# Side-chain swaps in an antibody against barstar

The target is barstar, the barnase inhibitor.

Target sequence: MIDLQVRTELGDTVARGDRGFDWTQEFIDLDRSVYPLLSGVCAYLDTVFNQRQVPMLLEELDRLPEGRVLSEASRGEIRRLCSMVSERSHCYLWFVGD

Starting antibody Fv: VH: EVQLQESGPSLVKPSQTLSLTCSVTGDSITNQRWSWIRKFPGNKLEYMGYISYDGDTYYHPSLKSRISITRDTSKNQHYLQLSSVTTEDTATYYCANLPLNYWGEGTLVTVSA VL: DIVLTQSPATLSVTPGDSVSLSCRASQSVFLELHWYQQKSHESPRLLIKYAVLLRSGIPSRFSGSGSGTDFTLSINSVETEDFGMYFCQQSEENPLTFGGGTKLEIK

In silico complex, binder last:
Amino acid sequence: MIDLQVRTELGDTVARGDRGFDWTQEFIDLDRSVYPLLSGVCAYLDTVFNQRQVPMLLEELDRLPEGRVLSEASRGEIRRLCSMVSERSHCYLWFVGD
Amino acid sequence: EVQLQESGPSLVKPSQTLSLTCSVTGDSITNQRWSWIRKFPGNKLEYMGYISYDGDTYYHPSLKSRISITRDTSKNQHYLQLSSVTTEDTATYYCANLPLNYWGEGTLVTVSA
Amino acid sequence: DIVLTQSPATLSVTPGDSVSLSCRASQSVFLELHWYQQKSHESPRLLIKYAVLLRSGIPSRFSGSGSGTDFTLSINSVETEDFGMYFCQQSEENPLTFGGGTKLEIK
């Protein structure tokens, strides 16, 4: 299970996803040459994206096969949190593992 | 590489139904959402709607009573039907994926008596 | 509907000039703003996604900036192949909408 958060530079959580998503075999099998940002996400570590990386992350979501890898609900949550990070300096998108 | 090609009649009479086919190669149409866009004389682009991977559709509200987007997954094609056309429907029609990074070549459809 | 207003409507330049094309949204579209080029008798070609991401294969003289409501497409040292129409498009909400376009033409 991977949870989503927006955190400030000082570590305060300013937004959370409603629920996480599963680190499925389809997600694990993402090609690093095609999905350099998403393929770095795993359930065992935290993965953090800064404001500059948000456009690249959104573009990777666009390229995922429809109905596979991530549910539409999970994609929508990631996009919503990306919008929050895009509006505010010193905020970061966190994919929180165990 | 994904490639798209529109086909259909170039001339349609008012009150008839405009019917176009988009043929897709290089990917299965069940892997993406597929769109229709038209460009009017004077360079105005209008997004018409899409069909999603599971067959659900979205239509522009101004077209909702006249538009139908359908697909045939065995032929890897999707289709546009626009009923009750008028001369104001004269445009170049494009098919594209969603998020609009692959476009067909476009086909000019003229609505004239 | 989100209205995208592009300016100027026409921009006449000499090859080698640097130019900026503006797109303004009627409400925030965050980063959901994309740029296309369309030359005569061709289909639109995606140049830039999400305000700033240059598509693979597009020359580095093209760049994009902005977020929210104000966006800019910049071309550093215009080449003869760059003349044509430029459109912005938002994907923040349905219906997806396009700007009215800027015509880049030779002076």

All structures and binding effects here are computed rather than measured, and may be mistaken.

## Step 1: L:Phe30Val and L:Lys49Ser

L: and H: mark the antibody's light and heavy chains, each numbered sequentially; unprefixed residues are barstar's. L:Phe30, in CDR-L1, rests against Ser83 and Glu87, while framework residue L:Lys49 forms a salt bridge with Asp62. Will smaller side chains serve?

Prediction: The calculation strongly disfavors the pair and finds no reliable pose. Lost ring contact, lost charge pairing or both could be responsible. The starting design remains the template, the best so far, on which each step builds.

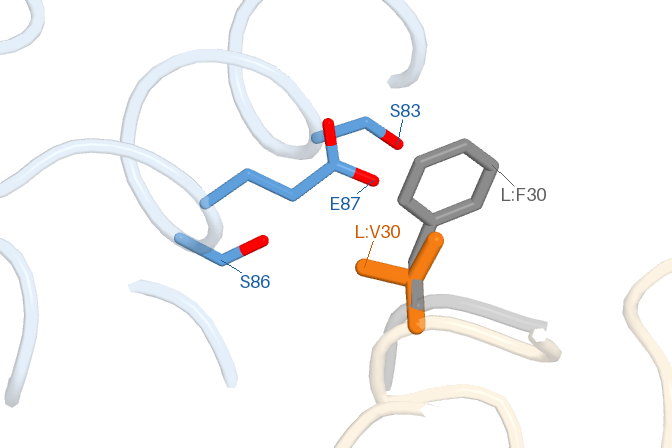
L:Phe30Val beside Ser83, Ser86 and Glu87, with the old side chain gray, the new one orange and target residues blue. In every panel, a dashed line is a polar contact in that particular model; the discussion ignores those that don't recur across predictions.

## Step 2: L:Tyr50Ile

L:Tyr50, in CDR-L2, lies against helical residues Pro55, Leu58, Glu59 and Asp62, and hydrogen-bonds to Asp62 and Arg79. Can a branched hydrocarbon replace it?

Prediction: Predicted affinity falls sharply, and the placement becomes uncertain. Isoleucine probably cannot cover the helix as a flat ring does. The template stays.

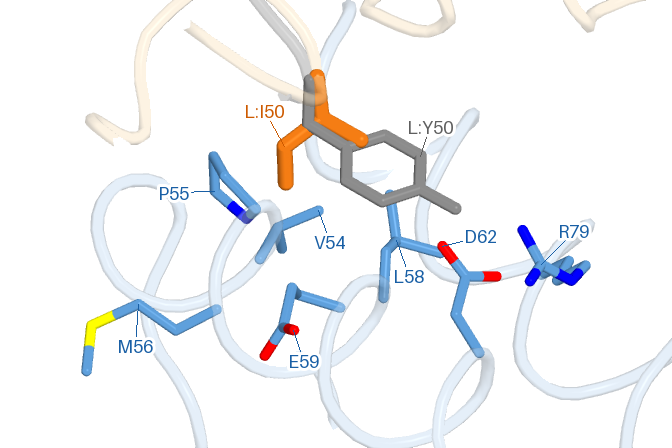
L:Tyr50Ile laid onto the template's pose, near Pro55, Leu58, Glu59, Asp62 and Arg79.

## Step 3: L:Ser91Gly, L:Glu92Phe and L:Asn94Asp

None of these CDR-L3 residues touches barstar consistently. Can swapping them matter?

Prediction: The trio ranks higher and enters the template. The new residues make no lasting contact either, so contacts do not explain the gain, and no single swap can take credit.

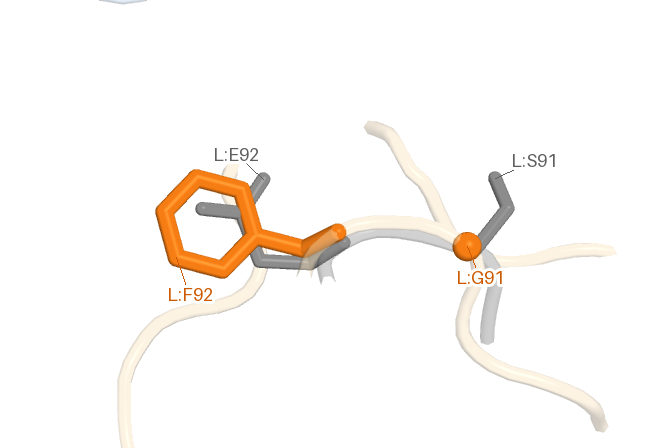
L:Ser91Gly and L:Glu92Phe, with no target residue close enough to draw.

## Step 4: L:Tyr50Lys

L:Tyr50 has two acidic neighbors, Glu59 and Asp62. How does a positive charge compare with its ring?

Prediction: The swap is predicted to diminish binding greatly and is dropped. No dependable pose emerges. Any charge attraction seems unable to replace the ring's fit against Pro55 and Leu58.

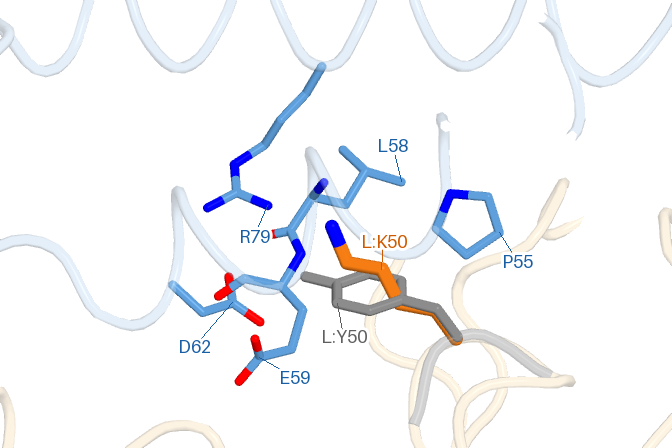
L:Tyr50Lys laid onto the template's pose, near Pro55, Leu58, Glu59, Asp62 and Arg79.

## Step 5: H:Tyr53Arg, L:Phe30Tyr and L:Leu53Ile

H:Tyr53, in CDR-H2, meets loop residues Glu66 and Gly67, with a backbone hydrogen bond to Glu66. L:Phe30 touches Ser83 and Glu87, and L:Leu53 covers Pro55, Met56 and Glu59. What follows from one new charge and two conservative swaps?

Prediction: The set is computed to be highly unfavorable, with no trustworthy pose, and is discarded. Three contact sites change together, so the cause cannot be singled out.

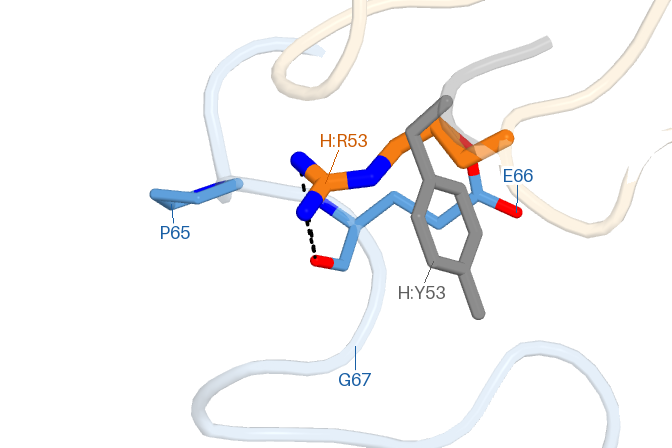
H:Tyr53Arg beside Pro65, Glu66 and Gly67.

## Step 6: H:Thr30Val and L:Glu32Leu

H:Thr30 grazes Glu66. L:Glu32, salt-bridged to Arg79 in the starting design, now only brushes it. Do these CDR1 positions suit nonpolar residues?

Prediction: This variant ranks lower, leaving the template unchanged. H:Val30 has no stable contact, and L:Leu32 just reaches Ser83. The swaps may give up polar groups while burying little in return.

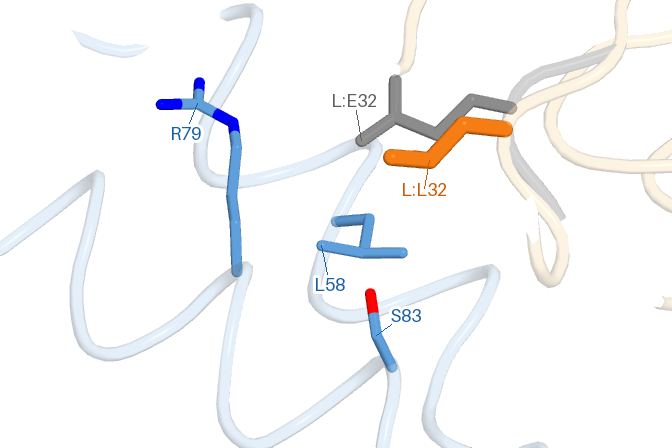
L:Glu32Leu near Leu58, Arg79 and Ser83.

## Step 7: H:Asn31Gln, H:Arg33Lys and H:Tyr53Lys

All three residues engage Glu66: H:Asn31 bonds backbone to backbone, H:Arg33 forms a salt bridge, and H:Tyr53 adds ring contact and a backbone bond. Can glutamine and lysines hold this glutamate?

Prediction: The combination is heavily disfavored by the calculation and set aside. Its pose is unresolved, perhaps because keeping positive charge does not preserve the shapes that enclose Glu66.

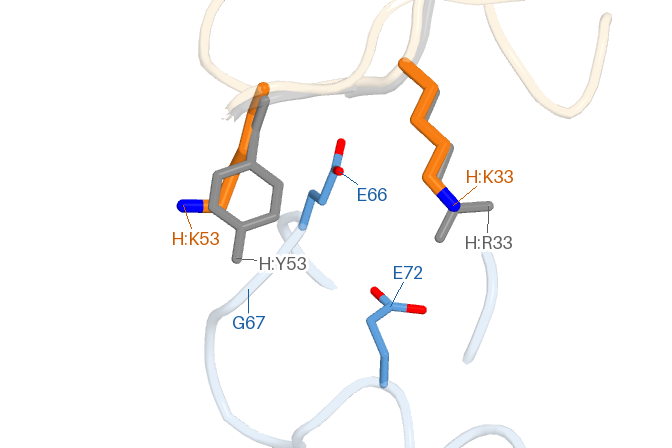
H:Tyr53Lys and H:Arg33Lys near Glu66, Gly67 and Glu72.

## Step 8: H:Trp34Arg

H:Trp34, in CDR-H1, has no regular contact with barstar. What happens when it becomes charged?

Prediction: The swap is predicted to boost binding and joins the template. H:Arg34 also stays clear of the target, but nearby H:Gln32 gains a hydrogen bond to the Asp62 backbone, suggesting a shift in the loop. This position usually faces the antibody's core, so folding would need checking.

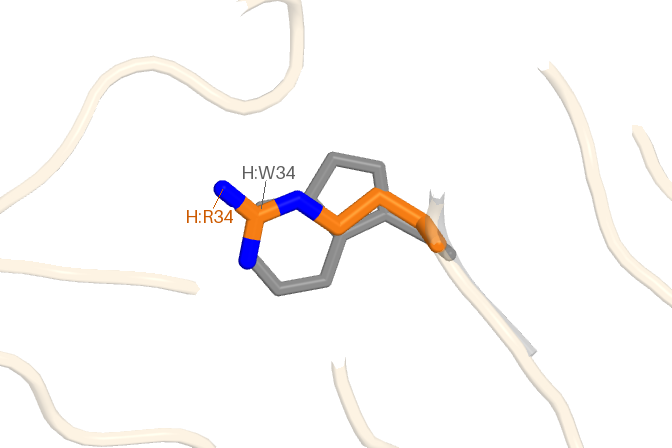
H:Trp34Arg, with no target residue near enough to show.

## Step 9: H:Arg33Asn, H:Ser52Asp and H:Tyr53Asp

H:Arg33 now forms salt bridges with Glu66 and Glu72. H:Ser52 hydrogen-bonds to Glu66, and H:Tyr53 leans on Glu66 and Gly67. How does an amide with two acids fare here?

Prediction: Predicted affinity falls steeply, with no convincing pose, so the template stands. Removing a positive charge and placing acids beside Glu66 plausibly turns attraction into repulsion.

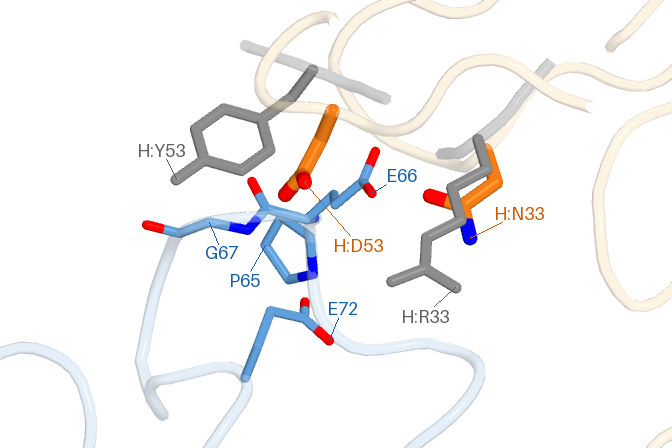
H:Arg33Asn and H:Tyr53Asp laid onto the template's pose, near Pro65, Glu66, Gly67 and Glu72.

## Step 10: L:Leu53Lys

L:Leu53, in CDR-L2, sits against Pro55, Met56 and Glu59. Does this mixed surface prefer lysine?

Prediction: The variant ranks far lower and is not kept. It cannot be placed reliably; leucine's nonpolar fit probably matters more than a possible salt bridge to Glu59.

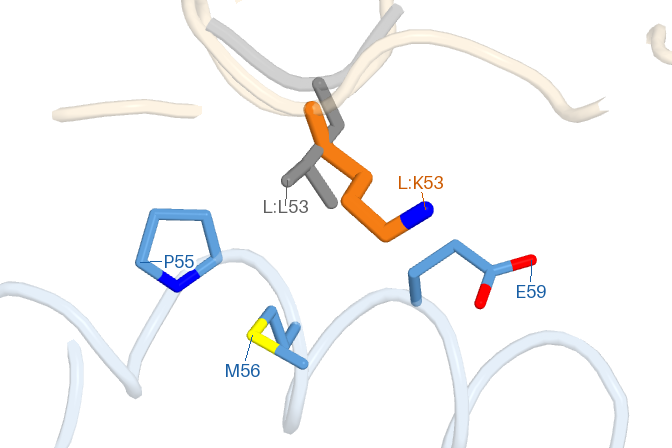
L:Leu53Lys beside Pro55, Met56 and Glu59.

## Step 11: L:Tyr50Phe

L:Tyr50 both covers the helix and hydrogen-bonds to Asp62 and Arg79. How much does its hydroxyl contribute?

Prediction: Predicted affinity is essentially unchanged, and the template keeps tyrosine. L:Phe50 retains Leu58, Glu59 and Asp62 but loses Pro55 and the hydrogen bonds. H:Gln32 loses its Asp62 bond, while L:Leu31 reaches Leu58 and L:Lys49 gains a salt bridge with Glu59. Set beside isoleucine and lysine, this suggests the ring matters more than the hydroxyl.

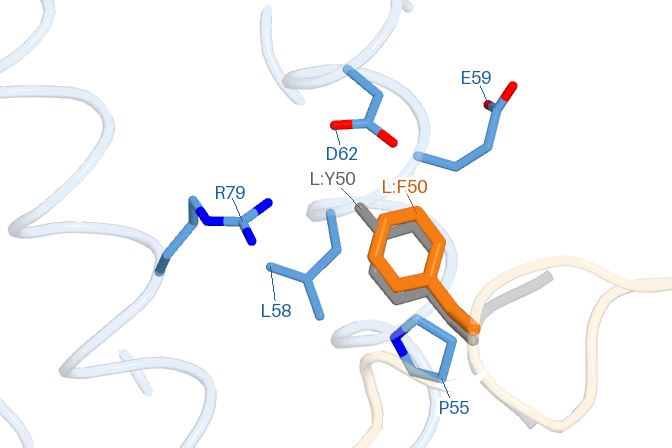
L:Tyr50Phe among Pro55, Leu58, Glu59, Asp62 and Arg79.

## Step 12: H:Ser52Tyr and L:Val52Phe

H:Ser52 hydrogen-bonds to Glu66, and L:Val52, in CDR-L2, nestles against Pro55. What do larger aromatic residues bring?

Prediction: The pair is computed to be unfavorable and is left out. Each ring only skims its partner, H:Arg33 loses its Glu72 salt bridge, and L:Lys49 loses contact with Glu59. The added bulk may disturb the surrounding fit.

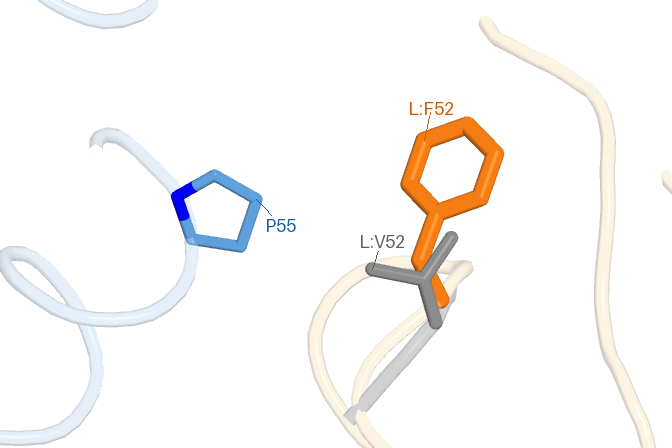
L:Val52Phe beside Pro55.

## Step 13: H:Asn31Arg and L:Glu32Tyr

H:Asn31 bonds to Glu66 through its backbone, and L:Glu32 has only a glancing contact with Arg79. How do arginine and tyrosine compare?

Prediction: Predicted affinity rises, and both swaps enter the template. H:Arg31 keeps the backbone bond, lies along Pro65 and hydrogen-bonds to the Arg63 backbone. L:Tyr32 settles against Leu58 and Arg79, hydrogen-bonding to Ser83 and the Arg79 backbone. L:Leu31 also reaches Leu58, though L:Lys49 slips off Glu59. Both new side chains combine surface contact with hydrogen bonding, so either or both may drive the gain.

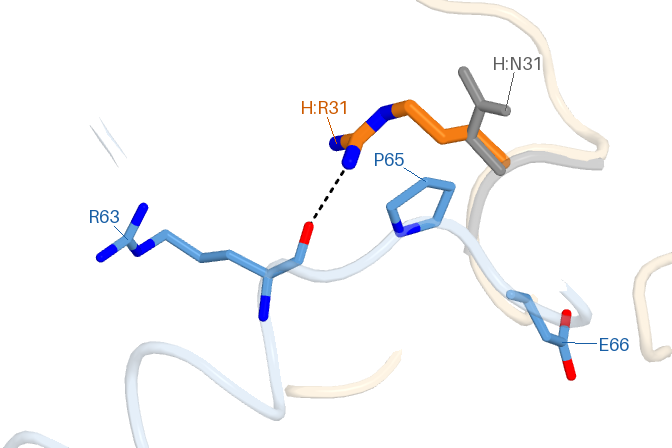
H:Asn31Arg beside Arg63, Pro65 and Glu66.

## Step 14: L:Tyr50His and L:Val52Thr

L:Tyr50 spans Pro55, Leu58, Glu59 and Asp62, still hydrogen-bonding to Asp62, while L:Val52 touches Pro55. Can more polar residues of related shape stand in?

Prediction: The calculation strongly disfavors this pair, and the template holds. L:His50 keeps Pro55, Leu58 and Glu59 but loses Asp62; L:Thr52 hardly meets Pro55. A smaller ring and extra polarity may suit this patch poorly.

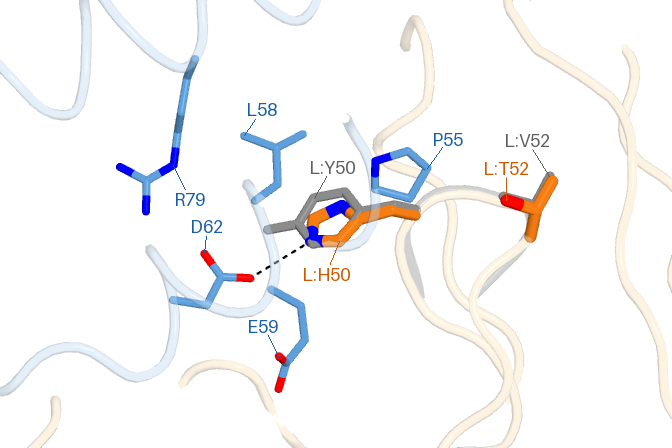
L:Tyr50His and L:Val52Thr near Pro55, Leu58, Glu59, Asp62 and Arg79.

## Step 15: H:Arg33Asn and L:Tyr50Leu

H:Arg33 pairs with Glu66 and Glu72, and L:Tyr50 covers the helix from Pro55 to Asp62. What is the effect of shortening both?

Prediction: The swaps are predicted to diminish binding severely and are not adopted. No firm pose is found, probably because both the salt bridges and the ring are gone.

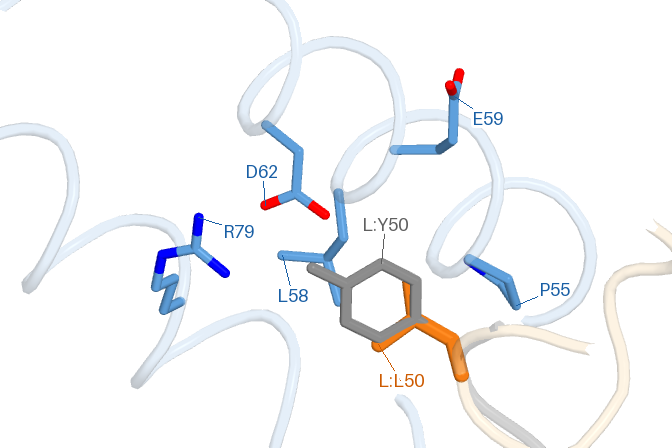
L:Tyr50Leu laid onto the template's pose, near Pro55, Leu58, Glu59, Asp62 and Arg79.

## The resulting design

The template from step 13 is the overall best. It carries H:Asn31Arg, H:Trp34Arg, L:Glu32Tyr, L:Ser91Gly, L:Glu92Phe and L:Asn94Asp, ranks far higher than the start and has a confidently modelled interface.

Final antibody Fv: VH: EVQLQESGPSLVKPSQTLSLTCSVTGDSITRQRRSWIRKFPGNKLEYMGYISYDGDTYYHPSLKSRISITRDTSKNQHYLQLSSVTTEDTATYYCANLPLNYWGEGTLVTVSA VL: DIVLTQSPATLSVTPGDSVSLSCRASQSVFLYLHWYQQKSHESPRLLIKYAVLLRSGIPSRFSGSGSGTDFTLSINSVETEDFGMYFCQQGFEDPLTFGGGTKLEIK

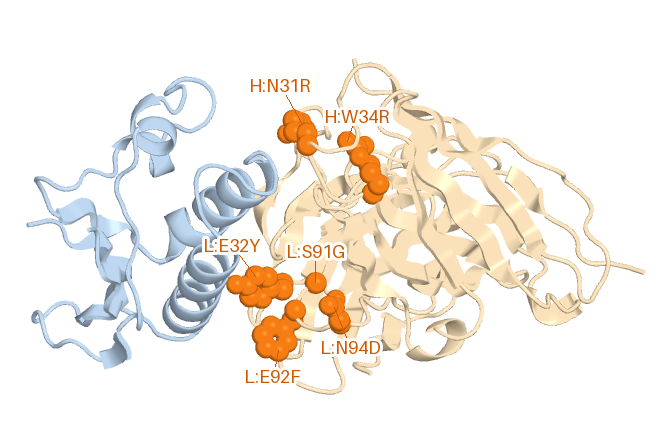
The final complex, with barstar pale blue, the antibody pale orange and side chains that differ from the start as orange spheres.

## What barstar wants from a binder

On the helix from Pro55 to Asp62, the predictions favor a six-membered aromatic ring at L:50, either tyrosine or phenylalanine, flanked by nonpolar L:Val52 and L:Leu53. L:Lys49 supplies a charge partner for Asp62. Toward Arg79, Ser83 and Glu87, the best model uses aromatic L:Phe30 and L:Tyr32.

Around Glu66, the predictions favor keeping positively charged H:Arg33, small hydrogen-bonding H:Ser52 and aromatic H:Tyr53, with H:Arg31 reaching along the target loop. Evidence for these residues comes from grouped swaps, so their individual importance is uncertain.

The predictions argue against isoleucine or lysine at L:50 and lysine at L:53, and more tentatively against acids near Glu66 or bulky rings at H:52 and L:52. They also favor H:Arg34 and the CDR-L3 trio, so positions without direct contact deserve attention too.